Scientist: The target is the bacterial 16S rRNA methyltransferase RsmD: MQILAGRYKGITIYTSTKIPYRPTKSRVRKSVFDKLQSFQFHSVLDLFAGSGIMGFEAASRGGSEITFIEKHTLAFLELKRNAKKFSYTEFNFKRANVLNTINRFGKYDLIFADPPYGTFNLEAMAKTILEHLNKNGKFVLECEKSQKPFSDAEYADYGDTRILTWTNK

The starting design is a 67-residue minibinder: MKVSFKEILDLIDRMTDEGYDEDLVEAFIKRIADISIEEEVPSFDEDSTIDSEAMAALKAEMEEILS

Predicted starting complex, target first:
């Protein structure tokens, strides 16, 4: 996977084939960040980080401090390895289960979540995550197209993928 | 000296599950990542072996702590 634009355009993110996750497609990632183009952000939280592709793209597009949450040890090691390629950005890493640690998080300008499908109450989780947004901050949730938008989320669909977006006004 | 990557991952998870200090476990994870970069390990495949004296020494260190 490669960073699409910004300071780190063209940097390759290496991922193990043994991690059972589906990385966000380049088309979806491009569209999400195109919609964020006028939004200034500095602090970014990437929940369920996986490869970290969303957090690393955010770093390329102006994020100065990226925090990754990932519980899977192999994925966590790959995050640390890949982060070394992004020498101008501050990275924080937490090897943790998101639900067990979410009340210990600070506040962020931009939050991403791509939780495993079918194992979470997305509405309850999103309600808690929204409390961790700075003023004018945005929360971007990747989910299945069957997920009905809730709590005044804006949405966009990309094949079977739905992106829900909230702004903390 | 060849070391199983799966065994290294299992040792980290075991230290975590047995309640070892988080800072200690994170220090081992950092050392694994640093060695992998320095030695240009192409990927962390759970089924692969790593021919690394540094990684073997690190594995032995974790095994001694857990013994």
């Amino acid at each position: 996977m490669q960073i699409l634009a910004g300071r780190y355009k063209g940097i390759t993110i290496y991922t193990s084939t043994k991690i059972p996750y589906r990385p966000t497609k380049s088309r979806v990632r491009k569209s999400v960040f195109d919609k964020l183009q006028s939004f200034q952000f500095h602090s970014v939280l990437d929940l369920f980080a996986g490869s970290g592709i969303m957090g690393f793209e955010a770093a390329s597009r102006g994020g100065s401090e990226i925090t990754f949450i990932e519980k899977h040890t192999l994925a966590f090691l790959e995050l640390k390895r890949n982060a070394k390629k992004f020498s101008y950005t501050e990275f924080n890493f937490k090897r943790a289960n998101v639900l067990n640690t979410i009340n210990r998080f600070g506040k962020y300008d931009l939050i991403f979540a791509d939780p495993p499908y079918g194992t979470f109450n997305l509405e309850a989780m999103a309600k808690t995550i929204l409390e961790h947004l700075n003023k004018n901050g945005k929360f971007v949730l990747e989910c299945e197209k069957s997920q009905k938008p809730f709590s005044d989320a804006e949405y966009a669909d990309y094949g079977d993928t739905r992106i829900l977006t909230w702004t903390n006004k | 000296m060849k070391v199983s990557f799966k065994e290294i991952l299992d040792l980290i998870d075991r230290m975590t599950d047995e309640g070892y200090d988080e800072d200690l476990v994170e220090a081992f994870i950092k050392r694994i990542a640093d060695i992998s970069i320095e030695e240009e390990v192409p990927s962390f495949d759970e089924d692969s072996t790593i021919d690394s004296e540094a990684m073997a020494a690190l594995k032995a260190e974790m095994e001694e702590i857990l013994s």

Where do they meet?

Colleague: Mostly along a target helix, where Leu74, Phe76 and Leu77 form a nonpolar patch bordered by basic Lys80, Arg81 and Lys84, with Arg95 on a nearby strand. The binder covers it with two helices and a loop. Every structure and outcome here is a computed prediction, with no laboratory measurement behind it.

Scientist: Is Phe44Trp, in the binder's loop, likely to strengthen binding?

Colleague: No, it probably weakens it. Phe44 lies against target Leu74, Leu77, Glu78 and Arg81, whereas the mutant cannot be placed reliably. The larger ring may not fit.

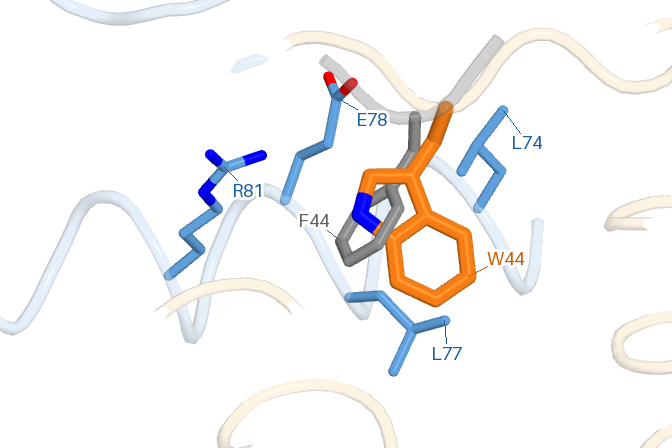
Phe44Trp near target Leu74, Leu77, Glu78 and Arg81, with the old side chain gray, the new one orange and target residues blue. Each close-up shows one of several predicted models, with close polar atoms joined by dashes; a bond that most other predictions lack is treated as absent in the text.

Scientist: Would Ser43Arg, next door, gain or lose affinity?

Colleague: Likely neither. Serine grazes target Glu78 and Arg81, and arginine only brushes Thr15, Ser16, Thr17 and Arg81. The starting design remains the current lead.

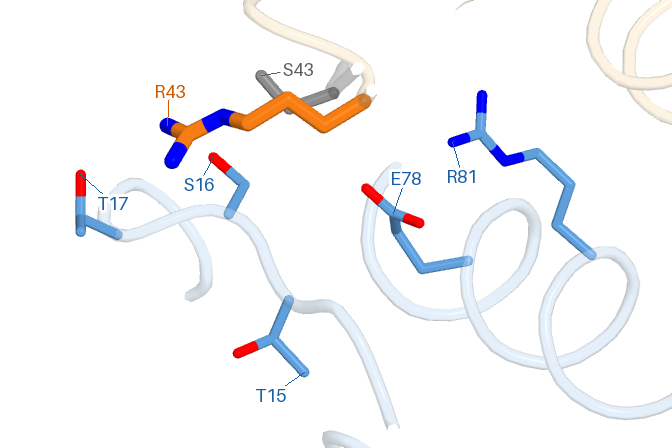
Ser43Arg with target Thr15, Ser16, Thr17, Glu78 and Arg81.

Scientist: How is binding affected by Ala33Gly, in the second helix?

Colleague: Negatively, in the prediction. Alanine scarcely reaches target Leu77 and Lys80, yet with glycine no dependable complex emerges. Glycine's flexibility may loosen the helix.

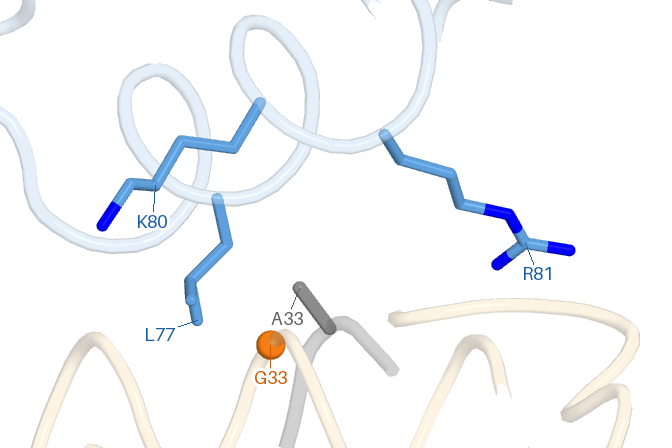
Ala33Gly with target Leu77, Lys80 and Arg81.

Scientist: What is the predicted effect of Leu9Ala, in the first helix?

Colleague: Positive. Leucine rests on target Leu74, while alanine meets both Thr73 and Leu74, perhaps letting the helix sit closer. Target Ser16 also trades a hydrogen bond with the binder's Phe44 backbone for one with Asp45. This mutant becomes the current lead.

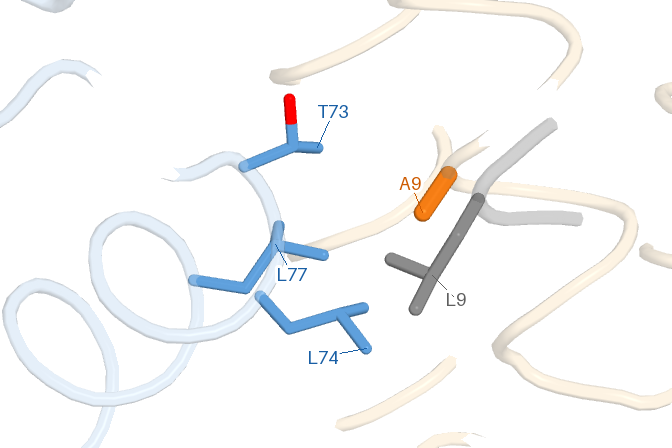
Leu9Ala with target Thr73, Leu74 and Leu77.

Scientist: Does Thr16Tyr, further along that helix, undermine the current lead?

Colleague: Yes, it is predicted to. Threonine hydrogen-bonds to target Arg95, while tyrosine only leans against it. A short polar side chain seems the better partner.

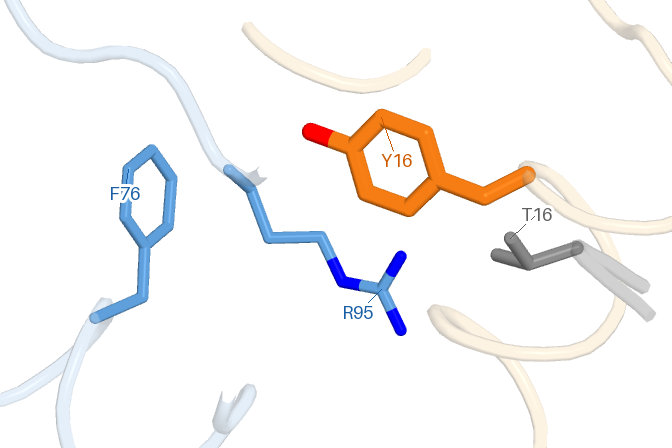
Thr16Tyr with target Phe76 and Arg95.

Scientist: Verdict on Ile12His, in the same helix?

Colleague: Strongly detrimental, as modelled. Isoleucine sits against target Thr73, and the mutant finds no trustworthy position on the target. A polar ring is probably a poor substitute for a branched hydrocarbon here.

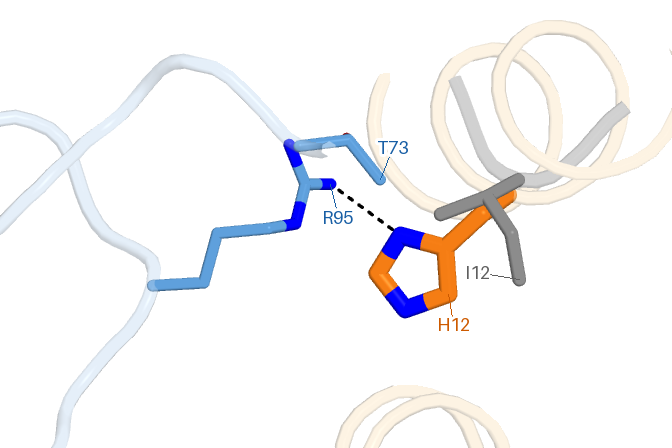
Ile12His with target Thr73 and Arg95.

Scientist: Is Val41Asp, in the loop, likely to tighten binding?

Colleague: No, it probably weakens it greatly. Valine's backbone hydrogen-bonds to target Arg81, and with aspartate the binder's placement becomes uncertain. An acid near arginine sounds attractive, but it may alter the loop's shape or be costly to remove from water.

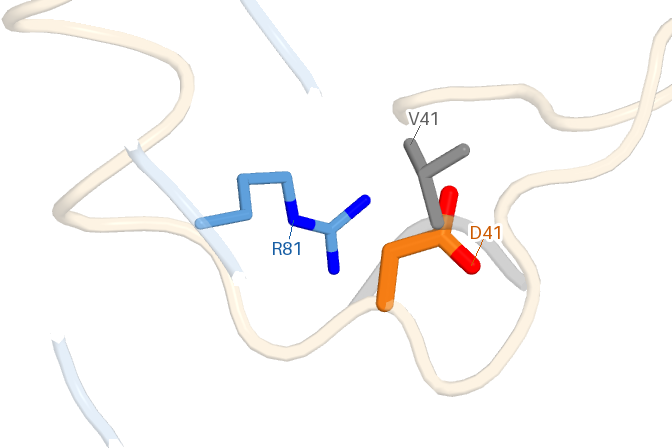
Val41Asp with target Arg81.

Scientist: Should Ile32Phe, in the second helix, gain or lose affinity?

Colleague: It is likely to lose affinity. Isoleucine contacts target Leu77, and phenylalanine adds Leu74. Elsewhere, binder Ile29, Phe44 and Glu46 pick up interactions with target Leu77, Glu78 and Leu74, respectively. These added contacts don't explain the loss.

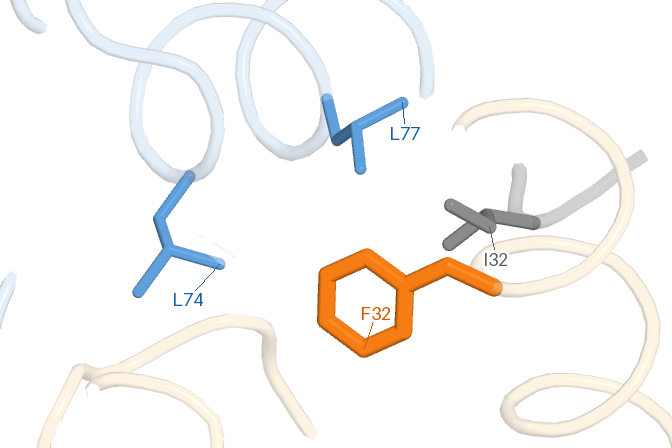
Ile32Phe with target Leu74 and Leu77.

Scientist: How does binding respond to Asp47Tyr, in the loop?

Colleague: It is expected to weaken. Aspartate forms a salt bridge with target Lys18. Tyrosine still touches that lysine, but apparently cannot make up for the missing charge.

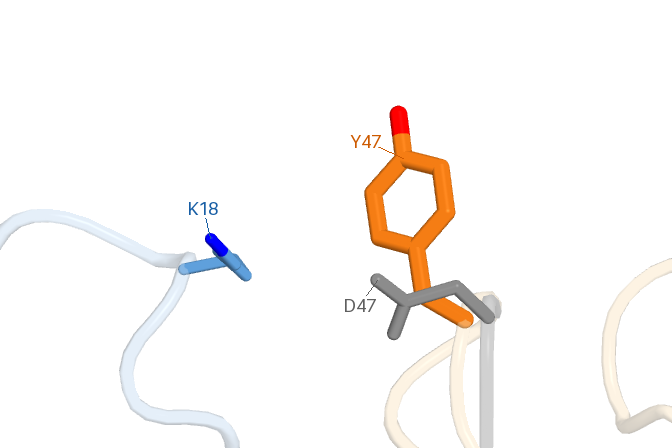
Asp47Tyr with target Lys18.

Scientist: Briefly, the effect of Ile29His, in the second helix?

Colleague: Very negative, by prediction. Isoleucine nestles against target Phe76 and Arg95, while histidine leaves no reliably modelled interface. The aromatic face of Phe76 probably prefers a nonpolar neighbour.

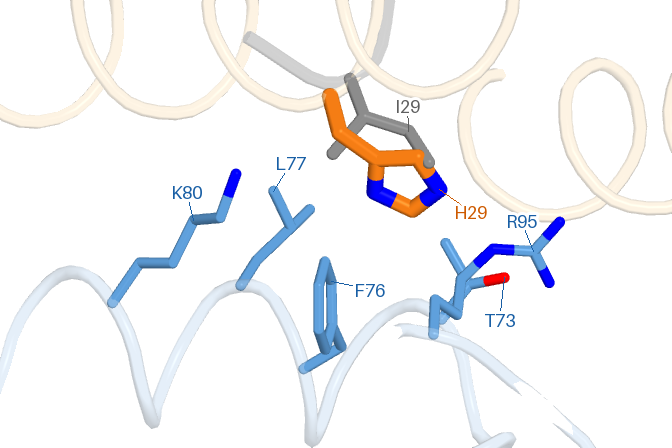
Ile29His with target Thr73, Phe76, Leu77, Lys80 and Arg95.

Scientist: Does Phe44Leu undermine what the loop already does well?

Colleague: No, it builds on it, with a large predicted gain. Leucine keeps phenylalanine's contacts with target Leu77, Glu78 and Arg81. Meanwhile binder Ile29 reaches target Leu77, and binder Ser36 packs against and hydrogen-bonds to Arg81. Given tryptophan's result, less bulk here plausibly lets the neighbours settle. This is the new current lead.

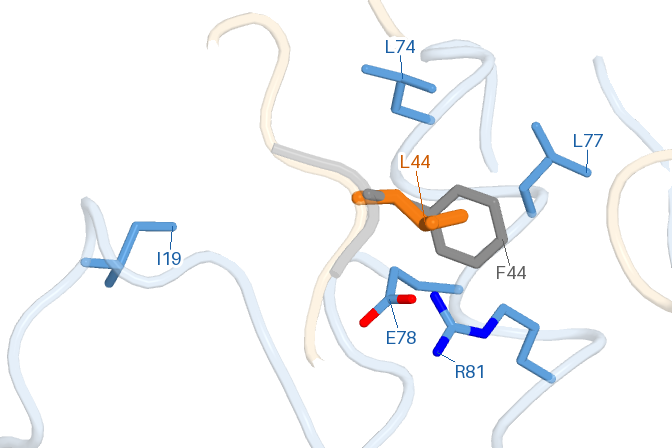
Phe44Leu with target Ile19, Leu74, Leu77, Glu78 and Arg81.

Scientist: Your verdict on Ser43Gln?

Colleague: Probably neutral. Both side chains merely skim target Thr15, Thr17, Glu78 and Arg81. Binder Glu26 loses its salt bridge to target Lys80 without evident cost, and the current lead keeps serine.

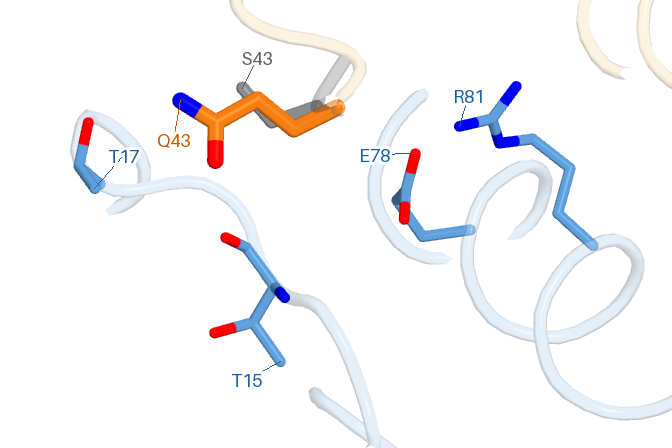
Ser43Gln with target Thr15, Thr17, Glu78 and Arg81.

Scientist: Is Ala33Gln likely to strengthen binding?

Colleague: No, it probably weakens it. Alanine now lightly touches target Leu77 and Arg81. Glutamine lies along Lys80 and hydrogen-bonds to its backbone, while binder Glu26 loses its bridge to that lysine. Ser43Gln tolerates the same loss, so glutamine's length or polarity may be the trouble.

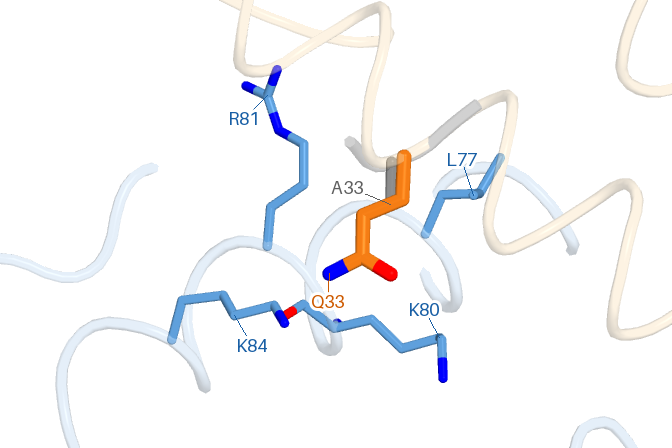
Ala33Gln with target Leu77, Lys80, Arg81 and Lys84.

Scientist: Would Lys30Asp, in the second helix, gain or lose affinity?

Colleague: It is likely to gain. Lysine has no consistent partner on the target, whereas aspartate forms a salt bridge with Lys80. Reversing the charge seems to suit this basic rim, and the change joins the current lead.

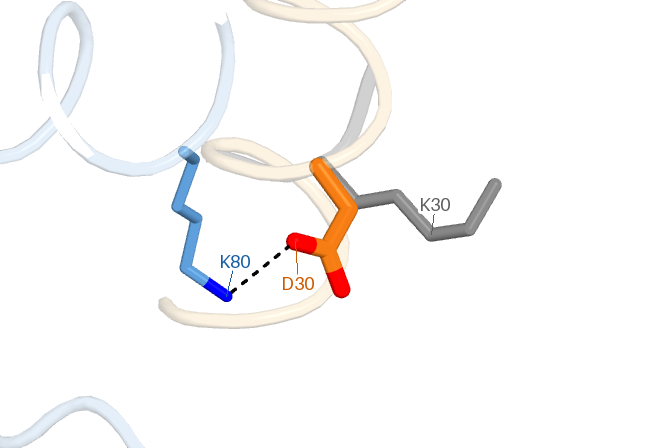
Lys30Asp with target Lys80.

Scientist: How is binding affected by Glu26Thr in the second helix together with Val41Tyr in the loop?

Colleague: Negatively, as computed. Glutamate's salt bridge to target Lys80 gives way to a faint touch from threonine, while tyrosine retains valine's backbone hydrogen bond to target Arg81. The lost charge pair may matter, but neither change is isolated.

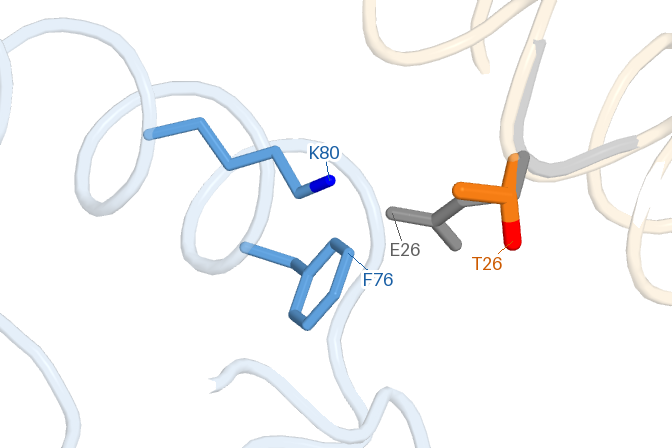
Glu26Thr with target Phe76 and Lys80.

Scientist: The predicted effect of Glu26Tyr with Ala33Val?

Colleague: Positive. Tyrosine gives up the bridge to target Lys80 but lies against Phe76 and Arg95, hydrogen-bonding to the latter's backbone. Valine turns alanine's glancing contacts with target Leu77, Lys80 and Arg81 into real packing. Binder Ile29 stops packing against target Lys80 and Arg95, as does binder Ser36 against Arg81. The new contacts seem to outweigh those losses, though neither change can take sole credit. Both are kept.

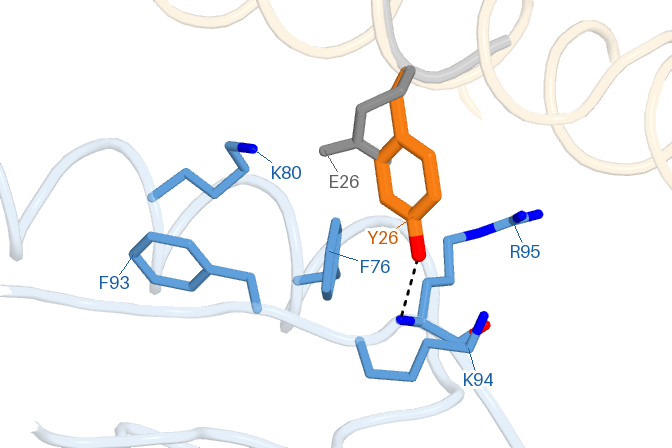
Glu26Tyr with target Phe76, Lys80, Phe93, Lys94 and Arg95.

Scientist: Which design comes out best overall?

Colleague: That one, carrying Leu9Ala, Glu26Tyr, Lys30Asp, Ala33Val and Phe44Leu. It is predicted to bind far better than the start, with a confidently modelled interface. Its sequence is: MKVSFKEIADLIDRMTDEGYDEDLVYAFIDRIVDISIEEEVPSLDEDSTIDSEAMAALKAEMEEILS

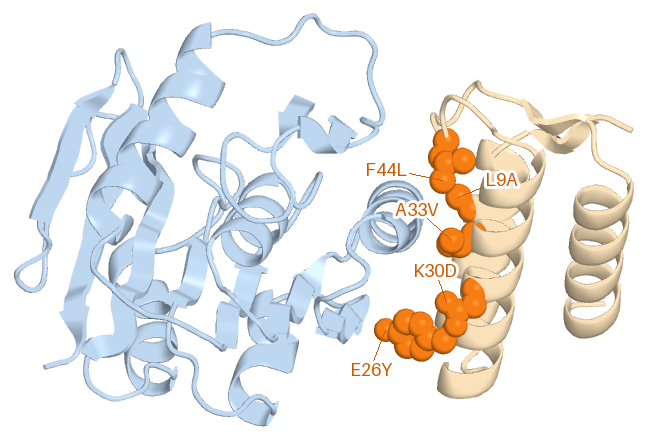
The final complex, with the target pale blue, the binder pale orange and side chains that differ from the start as orange spheres.

Scientist: So what does this target want from a binder?

Colleague: The predictions favor modestly sized nonpolar side chains along the target helix. Binder Ala9 and Ile12 cover target Thr73, with Ala9 also on Leu74, while binder Ile29, Ile32, Val33 and Leu44 surround target Leu77. Binder Ile37 rests on target Arg81 and Lys84. A ring at binder position 26 suits target Phe76 and Arg95, at least alongside Val33.

Around that core, they favor polar partners for the basic rim: binder Asp13 and Thr16 for target Arg95, Glu22 for Lys94, Asp30 for Lys80, and the Val41 backbone for Arg81. Binder position 43 tolerates serine, arginine or glutamine.

In the binder, they disfavor aromatic bulk at 32 and 44, histidine at 12 and 29, glycine or glutamine at 33, aspartate at 41, and tyrosine in place of the polar contacts at 16 and 47.